Interviewer: What chemical problem does this site pose?

Designer: It mixes oily and charged side chains across helices and loops. A binder has to cover the oily ones without burying charges that lack a partner.

Interviewer: The target is a glycoside hydrolase family 15 protein from Actinomycetes, possibly a single domain of it: MLGRARPGHRPLRARPDPEPRLGRRRPARWRSARAQVRDFVETRCFSSVHQCYTRSADSSELDAAVLLGLLHGYARPGDPRMRATVDAVARELRHGPFVDRYSGEDGLRGSEGAFLACSFWLAECLARTGRLDEATALMDDLVGLANDVGLYGEEIDPATGAFLGNLPQGLSHLALISAARAIDSIAEAADG

The starting design is a 64-residue minibinder: MSLEEEIGRALSEFIRALLSGSSRSRSAHDRLVRLLKSSDDPEYLIFADEVESAYRFFKRRRSR

This is the structural model for those sequences.
């Protein structure tokens, strides 16, 4: 009703199958992680994005997961609020190459850690909002830090570079791939 | 081991090789792409394109 339905969609009437034994294929581990991230963004972070937009640039409850809302296409690239949200995250949650999940410093950060996927989300958002040089520099920094013990799903202390704990490896890997693809595609189009 | 489990392991190997600058990154890339394309699942084929793009990003930066 909110304009979400697509033209040419299947008839709405559901019809039970004669053989409903295998309704769902078990998803790949990385596909399940992608689906979980999408569900999280749609149920939790979209409200946070709305609060950030409606409360102004001095929002007290900024959550880096709002970047996933931008990446999932909930905002258009030219939307001034999209750029303002990217600026707020980079200003309030970023420490060098690392991006904290929450401005409130709750339990997700660990003692002093950063959520590595958030850094890759920011890099992709920078690229998609016309800040390609900044996106590339951030990716270079993150990749350089990974050369020692790698991005194997562990948190890194932004002050020392030491690993602090464990993060879902799949989420960090997917975010890295998505950011690299976006930067490569945008750079390629700019060369054209 | 299922195709999905093989893909998950191949992905981890590919990311590790990319980040370490290992000479194994080409073979890890090729294995991951082959596994993704071995099914006709459109989501796997899309992901294979993403993997190829990411690999090009890392190759370009190393060659320059």
């Amino acid at each position: 009703m909110l304009g979400r339905a697509r033209p040419g969609h299947r008839p709405l009437r559901a019809r039970p199958d004669p053989e409903p034994r295998l309704g769902r294929r078990r998803p790949a581990r990385w596909r399940s992680a992608r689906a979980q991230v999408r569900d999280f963004v749609e149920t939790r972070c979209f409200s946070s994005v709305h609060q950030c937009y409606t409360r102004s640039a001095d929002s007290s409850e900024l959550d880096a997961a709002v970047l996933l809302g931008l990446l999932h296409g909930y905002a258009r690239p030219g939307d001034p609020r999209m750029r303002a949200t990217v600026d707020a995250v980079a200003r309030e949650l970023r420490h060098g190459p690392f991006v904290d999940r929450y401005s409130g410093e709750d339990g997700l950060r660990g003692s002093e850690g950063a959520f590595l996927a958030c850094s890759f989300w920011l890099a992709e958002c920078l690229a998609r909002t016309g800040r390609l040089d900044e996106a590339t520099a951030l990716m270079d920094d993150l990749v350089g830090l990974a050369n020692d013990v790698g991005l194997y799903g562990e948190e890194i202390d932004p002050a020392t570079g030491a690993f602090l704990g464990n993060l879902p490896q799949g989420l960090s890997h997917l975010a890295l791939i998505s950011a690299a693809r976006a930067i490569d595609s945008i750079a390629e189009a700019a060369d054209g | 081991m299922s195709l999905e489990e093989e893909i998950g392991r191949a992905l981890s190997e590919f990311i590790r090789a990319l980040l370490s600058g290992s000479s194994r990154s080409r073979s890890a890339h090729d294995r991951l792409v082959r596994l993704l394309k071995s099914s006709d699942d459109p989501e796997y084929l899309i992901f294979a394109d993403e993997v190829e793009s990411a690999y090009r990003f890392f190759k370009r930066r190393r060659s320059r």

How firm are your answers?

Designer: All the structures and outcomes come from a model, so they are plausible predictions that no measurement has confirmed. Each trial makes swaps in the template, meaning the best binder so far.

Interviewer: Begin with L19->V/I46->E, in the binder's first and third helices. Does it gain or lose affinity?

Designer: The starting design has no reliable placement, so neither residue has known contacts. The variant gains predicted affinity and becomes the template. V19 settles against target V143, A146 and Y152, while E46 finds no lasting partner. Valine may suit that hydrophobic patch, but either swap could be responsible.

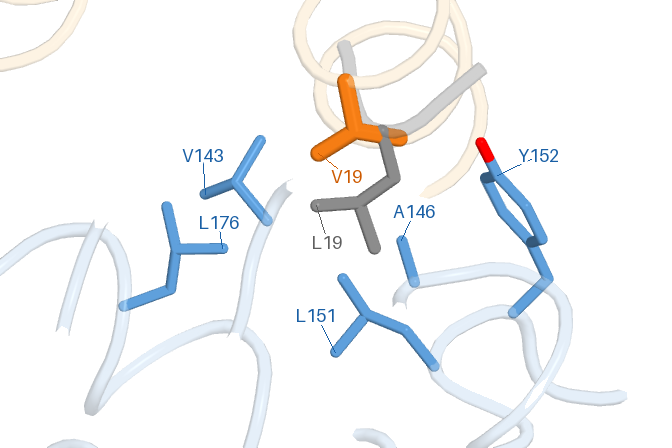
L19->V near target V143, A146 and Y152, with the old side chain gray, the new one orange and target residues blue. These views use one predicted model apiece and draw its polar contacts as dashes; a bond that most other predictions lack is treated as absent in the text.

Interviewer: Is S12->T/F47->L beneficial, detrimental or neutral?

Designer: S12, in the first helix, grazes target H173, and F47, in the third, lies against target L174 and I177. The prediction is neutral, so the template stays. T12 presses on H173, and L47 trades I177 for target W30. Binder E46 and R60 gain salt bridges to target R34 and E188, while binder R56 loses its bridge to target D184. These changes may cancel out.

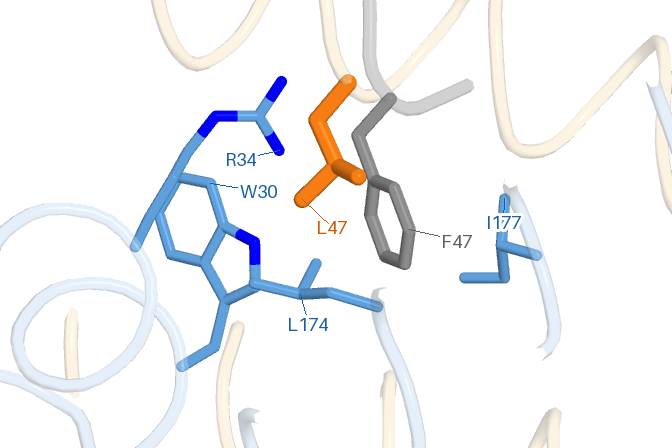
F47->L beside target W30, L174 and I177.

Interviewer: What does G8->Y/S53->A/R62->N do to the interaction?

Designer: Of these, only S53, in the third helix, holds a contact, against target R181. The modelled interaction tightens, and all three carry forward. A53 keeps that contact, while Y8 and N62 stay unengaged. Binder R60 now pairs with target E188, and binder R61 reaches target V143. Replacing glycine and serine may steady the helices, though no swap is isolated.

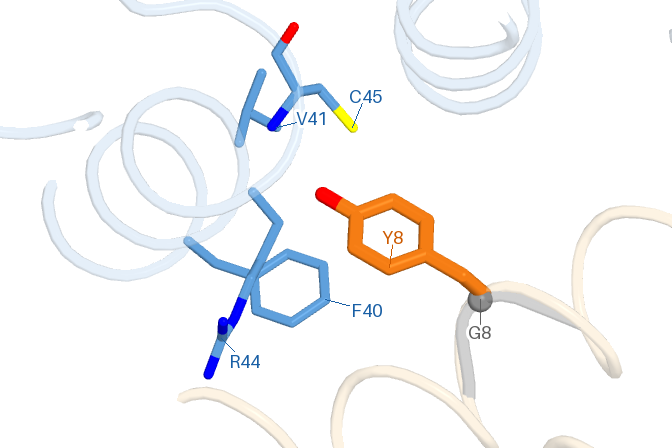
G8->Y with target F40, V41, R44 and C45, the old binder overlaid on the new pose.

Interviewer: Is E4->D/R9->E/S12->T better, worse or the same?

Designer: In the first helix, E4 has no stable partner, R9 brushes target E155 and I156, and S12 brushes target H173. Predicted binding is better, making this the template. The binder shifts, and D4 meets target A28, hydrogen-bonds to target W30 and forms a salt bridge with target R31. T12 rests on target L151, E9 is free, and binder R16 leaves target Y152. The new polar contacts plausibly help, but the credit can't be divided.

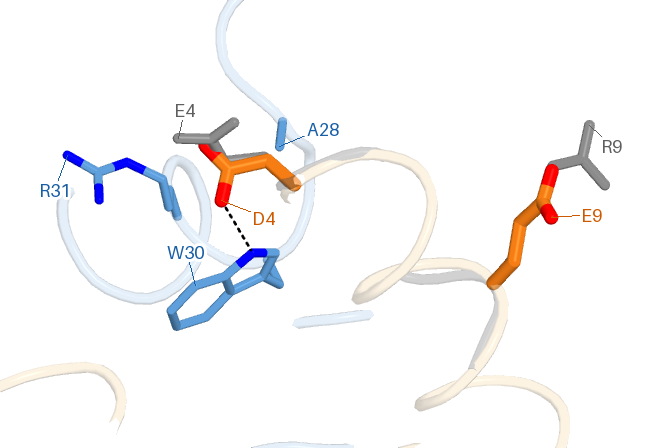
E4->D/R9->E with target A28, W30 and R31, the old binder overlaid on the new pose.

Interviewer: Is I7->A a gain, a loss or neutral?

Designer: I7, in the first helix, leans on target W30. The model predicts a loss, so I7 stays. A7 has no steady contact, probably because a methyl group is too short to reach the tryptophan ring.

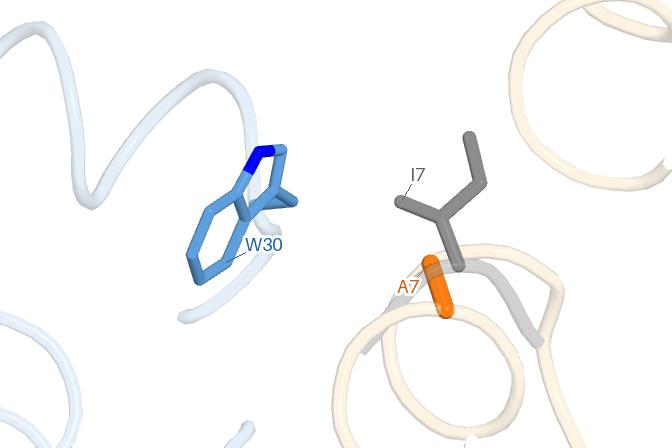
I7->A beside target W30.

Interviewer: How does affinity respond to E43->Q/R56->S?

Designer: Both sit in the third helix and form salt bridges, E43 with target R34 and R56 with target D184. Predicted affinity falls sharply, and the swaps are dropped. The variant can no longer be placed with confidence. Neutralizing both residues likely removes anchors at opposite ends of the helix, though either might matter more.

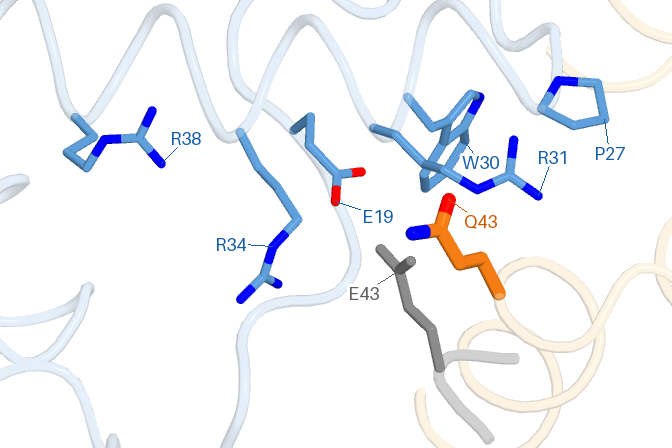
E43->Q near target W30, R31, R34 and R38.

Interviewer: How would you label L36->W/E50->L?

Designer: L36, in the second helix, rests on target W30, and E50, in the third, on target R181. The pair is predicted to be detrimental and is discarded. W36 makes no lasting contact. L50 touches target I177 and R181, but the binder shifts, and its F47 comes off target L174 and I177. That lost packing may outweigh what leucine adds.

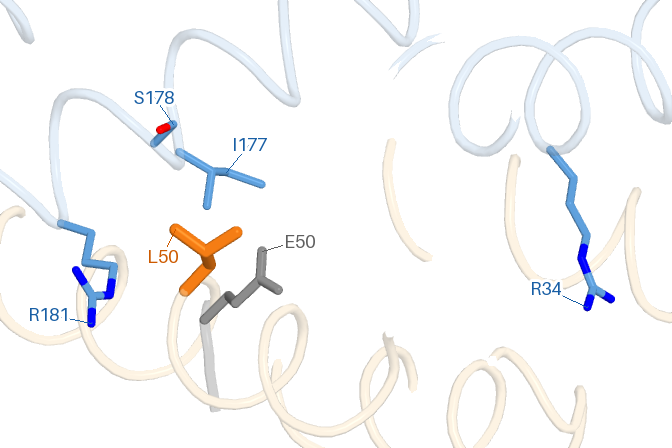
E50->L among target R34, I177, S178 and R181.

Interviewer: What happens to the interaction with R16->I/R60->T?

Designer: R16, in the first helix, skims target V149, G150 and L151. R60, in the third, bridges to target D184 and E188. The computed interaction loosens greatly, so both arginines remain. Neither replacement holds on to the target. Threonine has neither the reach nor the charge for those acids, a plausible cause, though I16 may contribute.

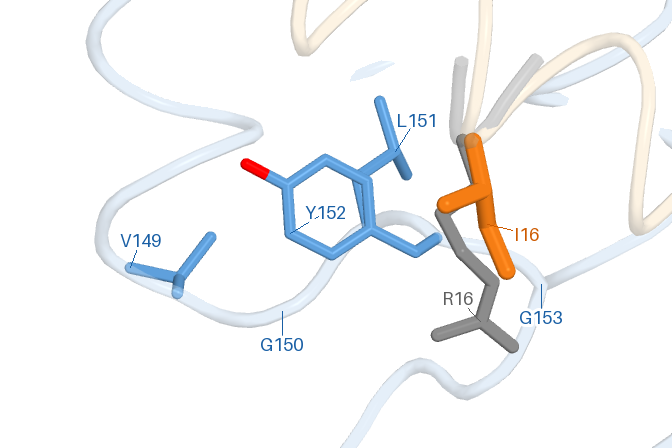
R16->I beside target V149, G150, L151 and Y152.

Interviewer: Does R24->D bind better, worse or the same?

Designer: R24 sits in a binder loop with no steady hold on the target. Binding is expected to be better, and D24 joins the template. It has no target partner either, so the contacts don't explain the result.

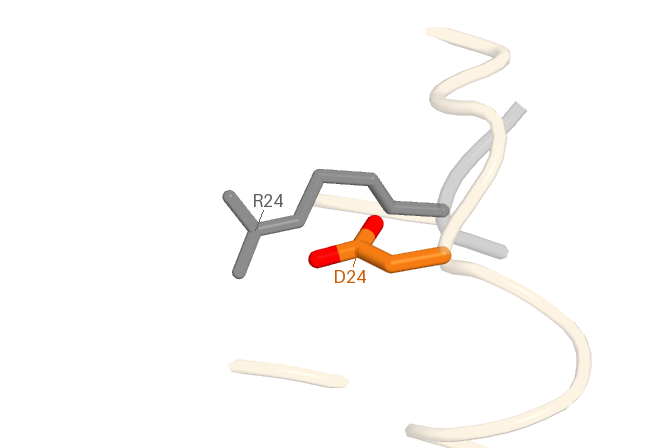
R24->D, with no target residue near enough to draw.

Interviewer: Gain, loss or neutral for I15->T/L36->P?

Designer: I15, in the first helix, nestles among target L151, H173 and I177, while L36 now only grazes target W30. It is a large predicted loss, and neither swap is kept. T15 touches target Y152 and H173, and P36 has no partner. Binder R16 leaves L151, although binder V19 gains target A146 and binder E43 gains W30. A hydroxyl may suit this oily spot poorly, and proline may disrupt the second helix.

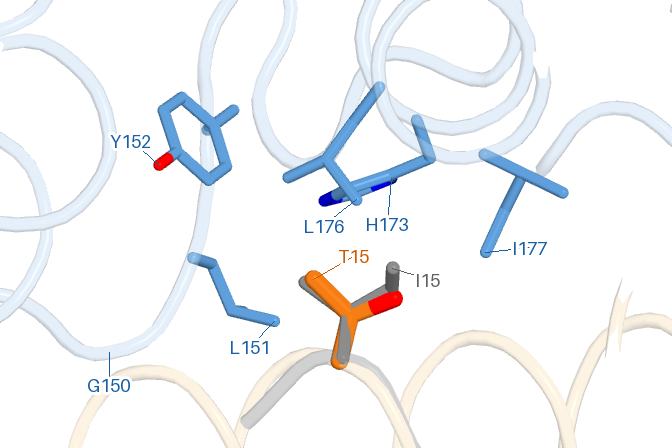
I15->T among target L151, Y152, H173 and I177.

Interviewer: Does F14->N/R61->K gain or lose affinity?

Designer: F14, in the first helix, lightly touches target I177. R61, in the third, pairs with target D140 and lies on target V143. The variant loses much of its predicted affinity, so the template stands. K61 preserves both contacts, but N14 has none, and binder T12, I15 and R16 all leave target L151. I suspect the phenylalanine helps seat the first helix, though this pair can't prove it.

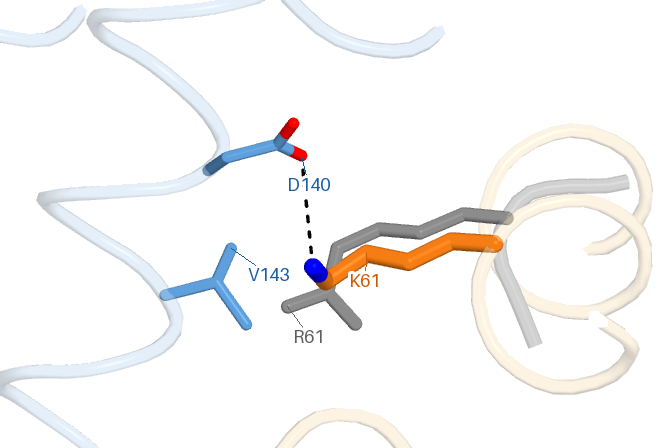
R61->K beside target D140 and V143.

Interviewer: Which label fits E50->Y?

Designer: E50 lies along target R181 and forms a salt bridge with it. The swap is beneficial in the model and carries forward. Y50 covers R181 and target S178. Binder T12 gains target P168, while binder E43 loses a bridge to target R38. A flat ring against the arginine may more than repay the lost charge pairing.

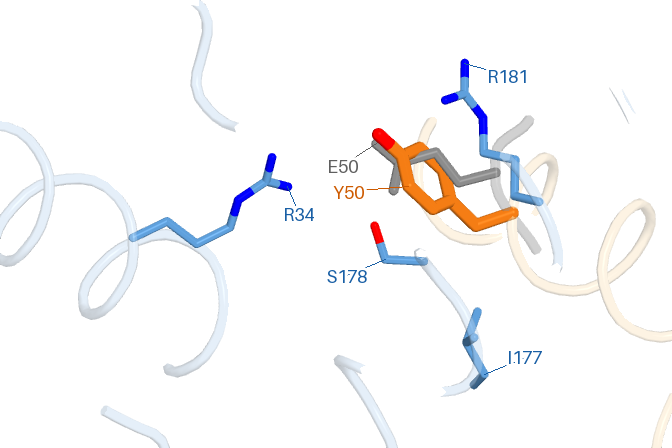
E50->Y near target I177, S178 and R181.

Interviewer: What does T12->S/Y50->I/R64->Q do?

Designer: T12 contacts target L151 and P168, Y50 covers target S178 and R181, and R64, at the binder's tail, pairs with target D140. The predicted interaction becomes far looser, so none is adopted. S12 merely brushes target H173, I50 keeps only R181, and Q64 loses the bridge. The binder shifts, its V19 trading target G150 for A146 and its F58 reaching target A180. Each swap gives up a contact, so all may share the cost.

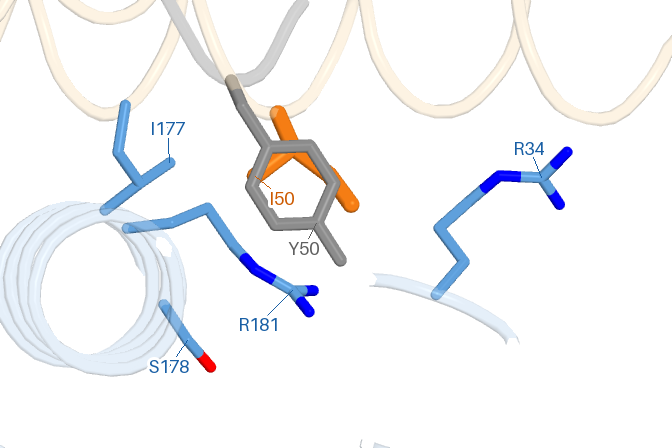
Y50->I near target I177, S178 and R181.

Interviewer: Is I15->Q/V51->Y better, worse or the same?

Designer: I15 sits among target L151, H173 and I177, and V51, in the third helix, just reaches I177. Predicted binding is far worse, and the template is unchanged. No dependable pose emerges. Glutamine may bring too much polarity into the patch, or tyrosine too much bulk.

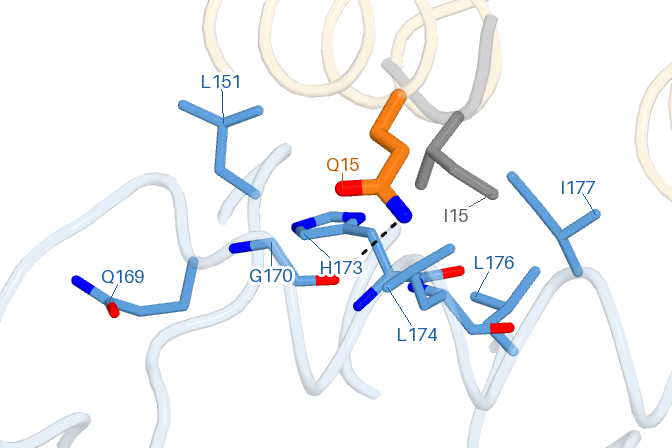
I15->Q among target L151, H173, L174 and I177.

Interviewer: Gain, loss or neutral for A53->V/A54->Y?

Designer: These third-helix alanines rest on target R181 and I177, respectively. The model gives a heavy loss, so both stay. The variant has no convincing placement. The helices probably approach too closely here to fit one or both of the larger side chains.

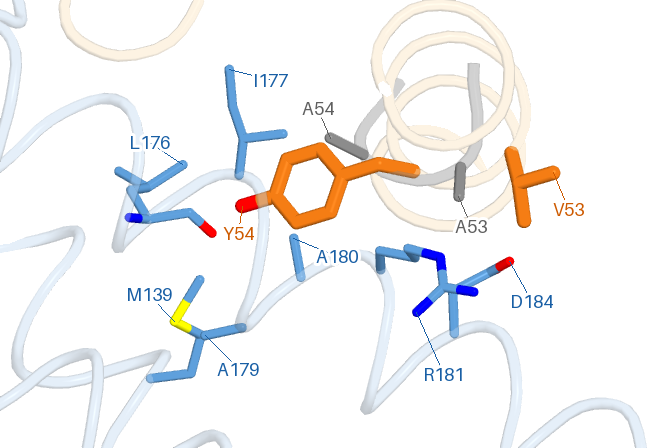
A53->V/A54->Y near target I177, A180 and R181, the variant overlaid on the earlier design's pose.

Interviewer: What happens to affinity with I15->V/L18->V?

Designer: I15 contacts target L151, H173 and I177, while L18, on the same helix, has no regular partner. Predicted affinity rises, and this becomes the template. V15 keeps L151 and H173 and exchanges I177 for target Y152, while V18 stays unengaged. Valine resembles threonine in shape but lacks the hydroxyl, which fits a preference for nonpolar residues at 15. Still, every swap there has come with a companion.

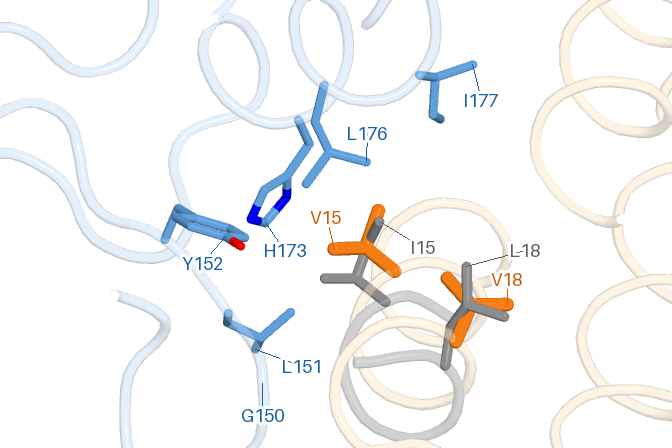
I15->V among target L151, Y152, H173 and I177.

Interviewer: Is F57->Y beneficial, detrimental or neutral?

Designer: F57, in the third helix, lies against target M139, A180 and I183. The prediction is neutral, so F57 stays. Y57 touches the same residues, suggesting that the ring does the work and the hydroxyl adds little.

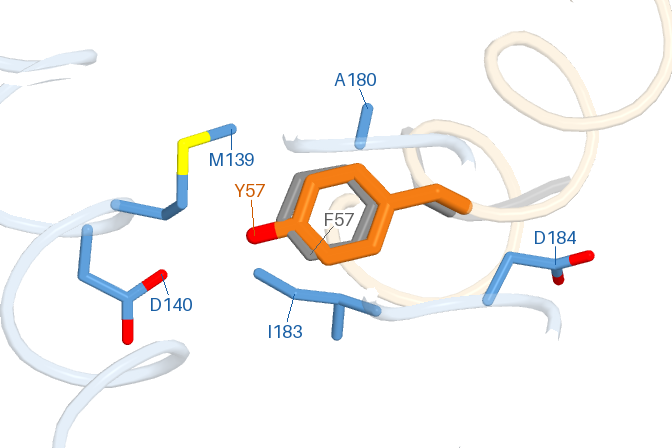
F57->Y beside target M139, A180 and I183.

Interviewer: Which design is best overall?

Designer: The template that comes out of I15->V/L18->V. It has a confidently modelled interface and is predicted to bind far better than the start: MSLDEEIYEALTEFVRAVVSGSSDSRSAHDRLVRLLKSSDDPEYLEFADYVEAAYRFFKRRNSR

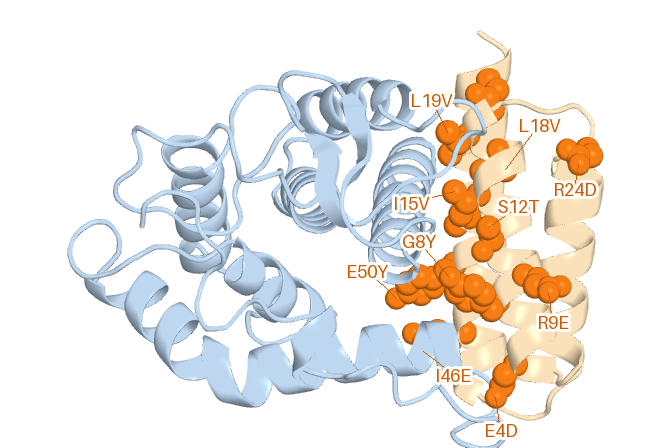
The final complex, with the target pale blue, the binder pale orange and side chains that differ from the start as orange spheres.

Interviewer: So what does this target want from a binder?

Designer: The predictions favor a hydrophobic center with matched charges around it. On the binder's first helix, L11 and F14 cover target L174 and I177, while compact T12, V15 and V19 fit the area around target L151, Y152 and H173. On the third, aromatic F47, F57 and F58 cover an oily strip from target L174 and I177 to M139 and V143. Binder Y44 meets target W30, and binder Y50 lies on target R181, with small alanines nearby at 53 and 54.

At the edges, binder D41 and E43 supply acids for target R31, binder R56 and R60 supply positive charge around target D184 and E188, and binder R61 pairs with target D140.

The predictions argue against trimming binder I7 to alanine. More tentatively, since those swaps come in groups, they disfavor neutralizing the edge charges, polar residues at 14 or 15, bulk at 53 and 54, and proline in the second helix.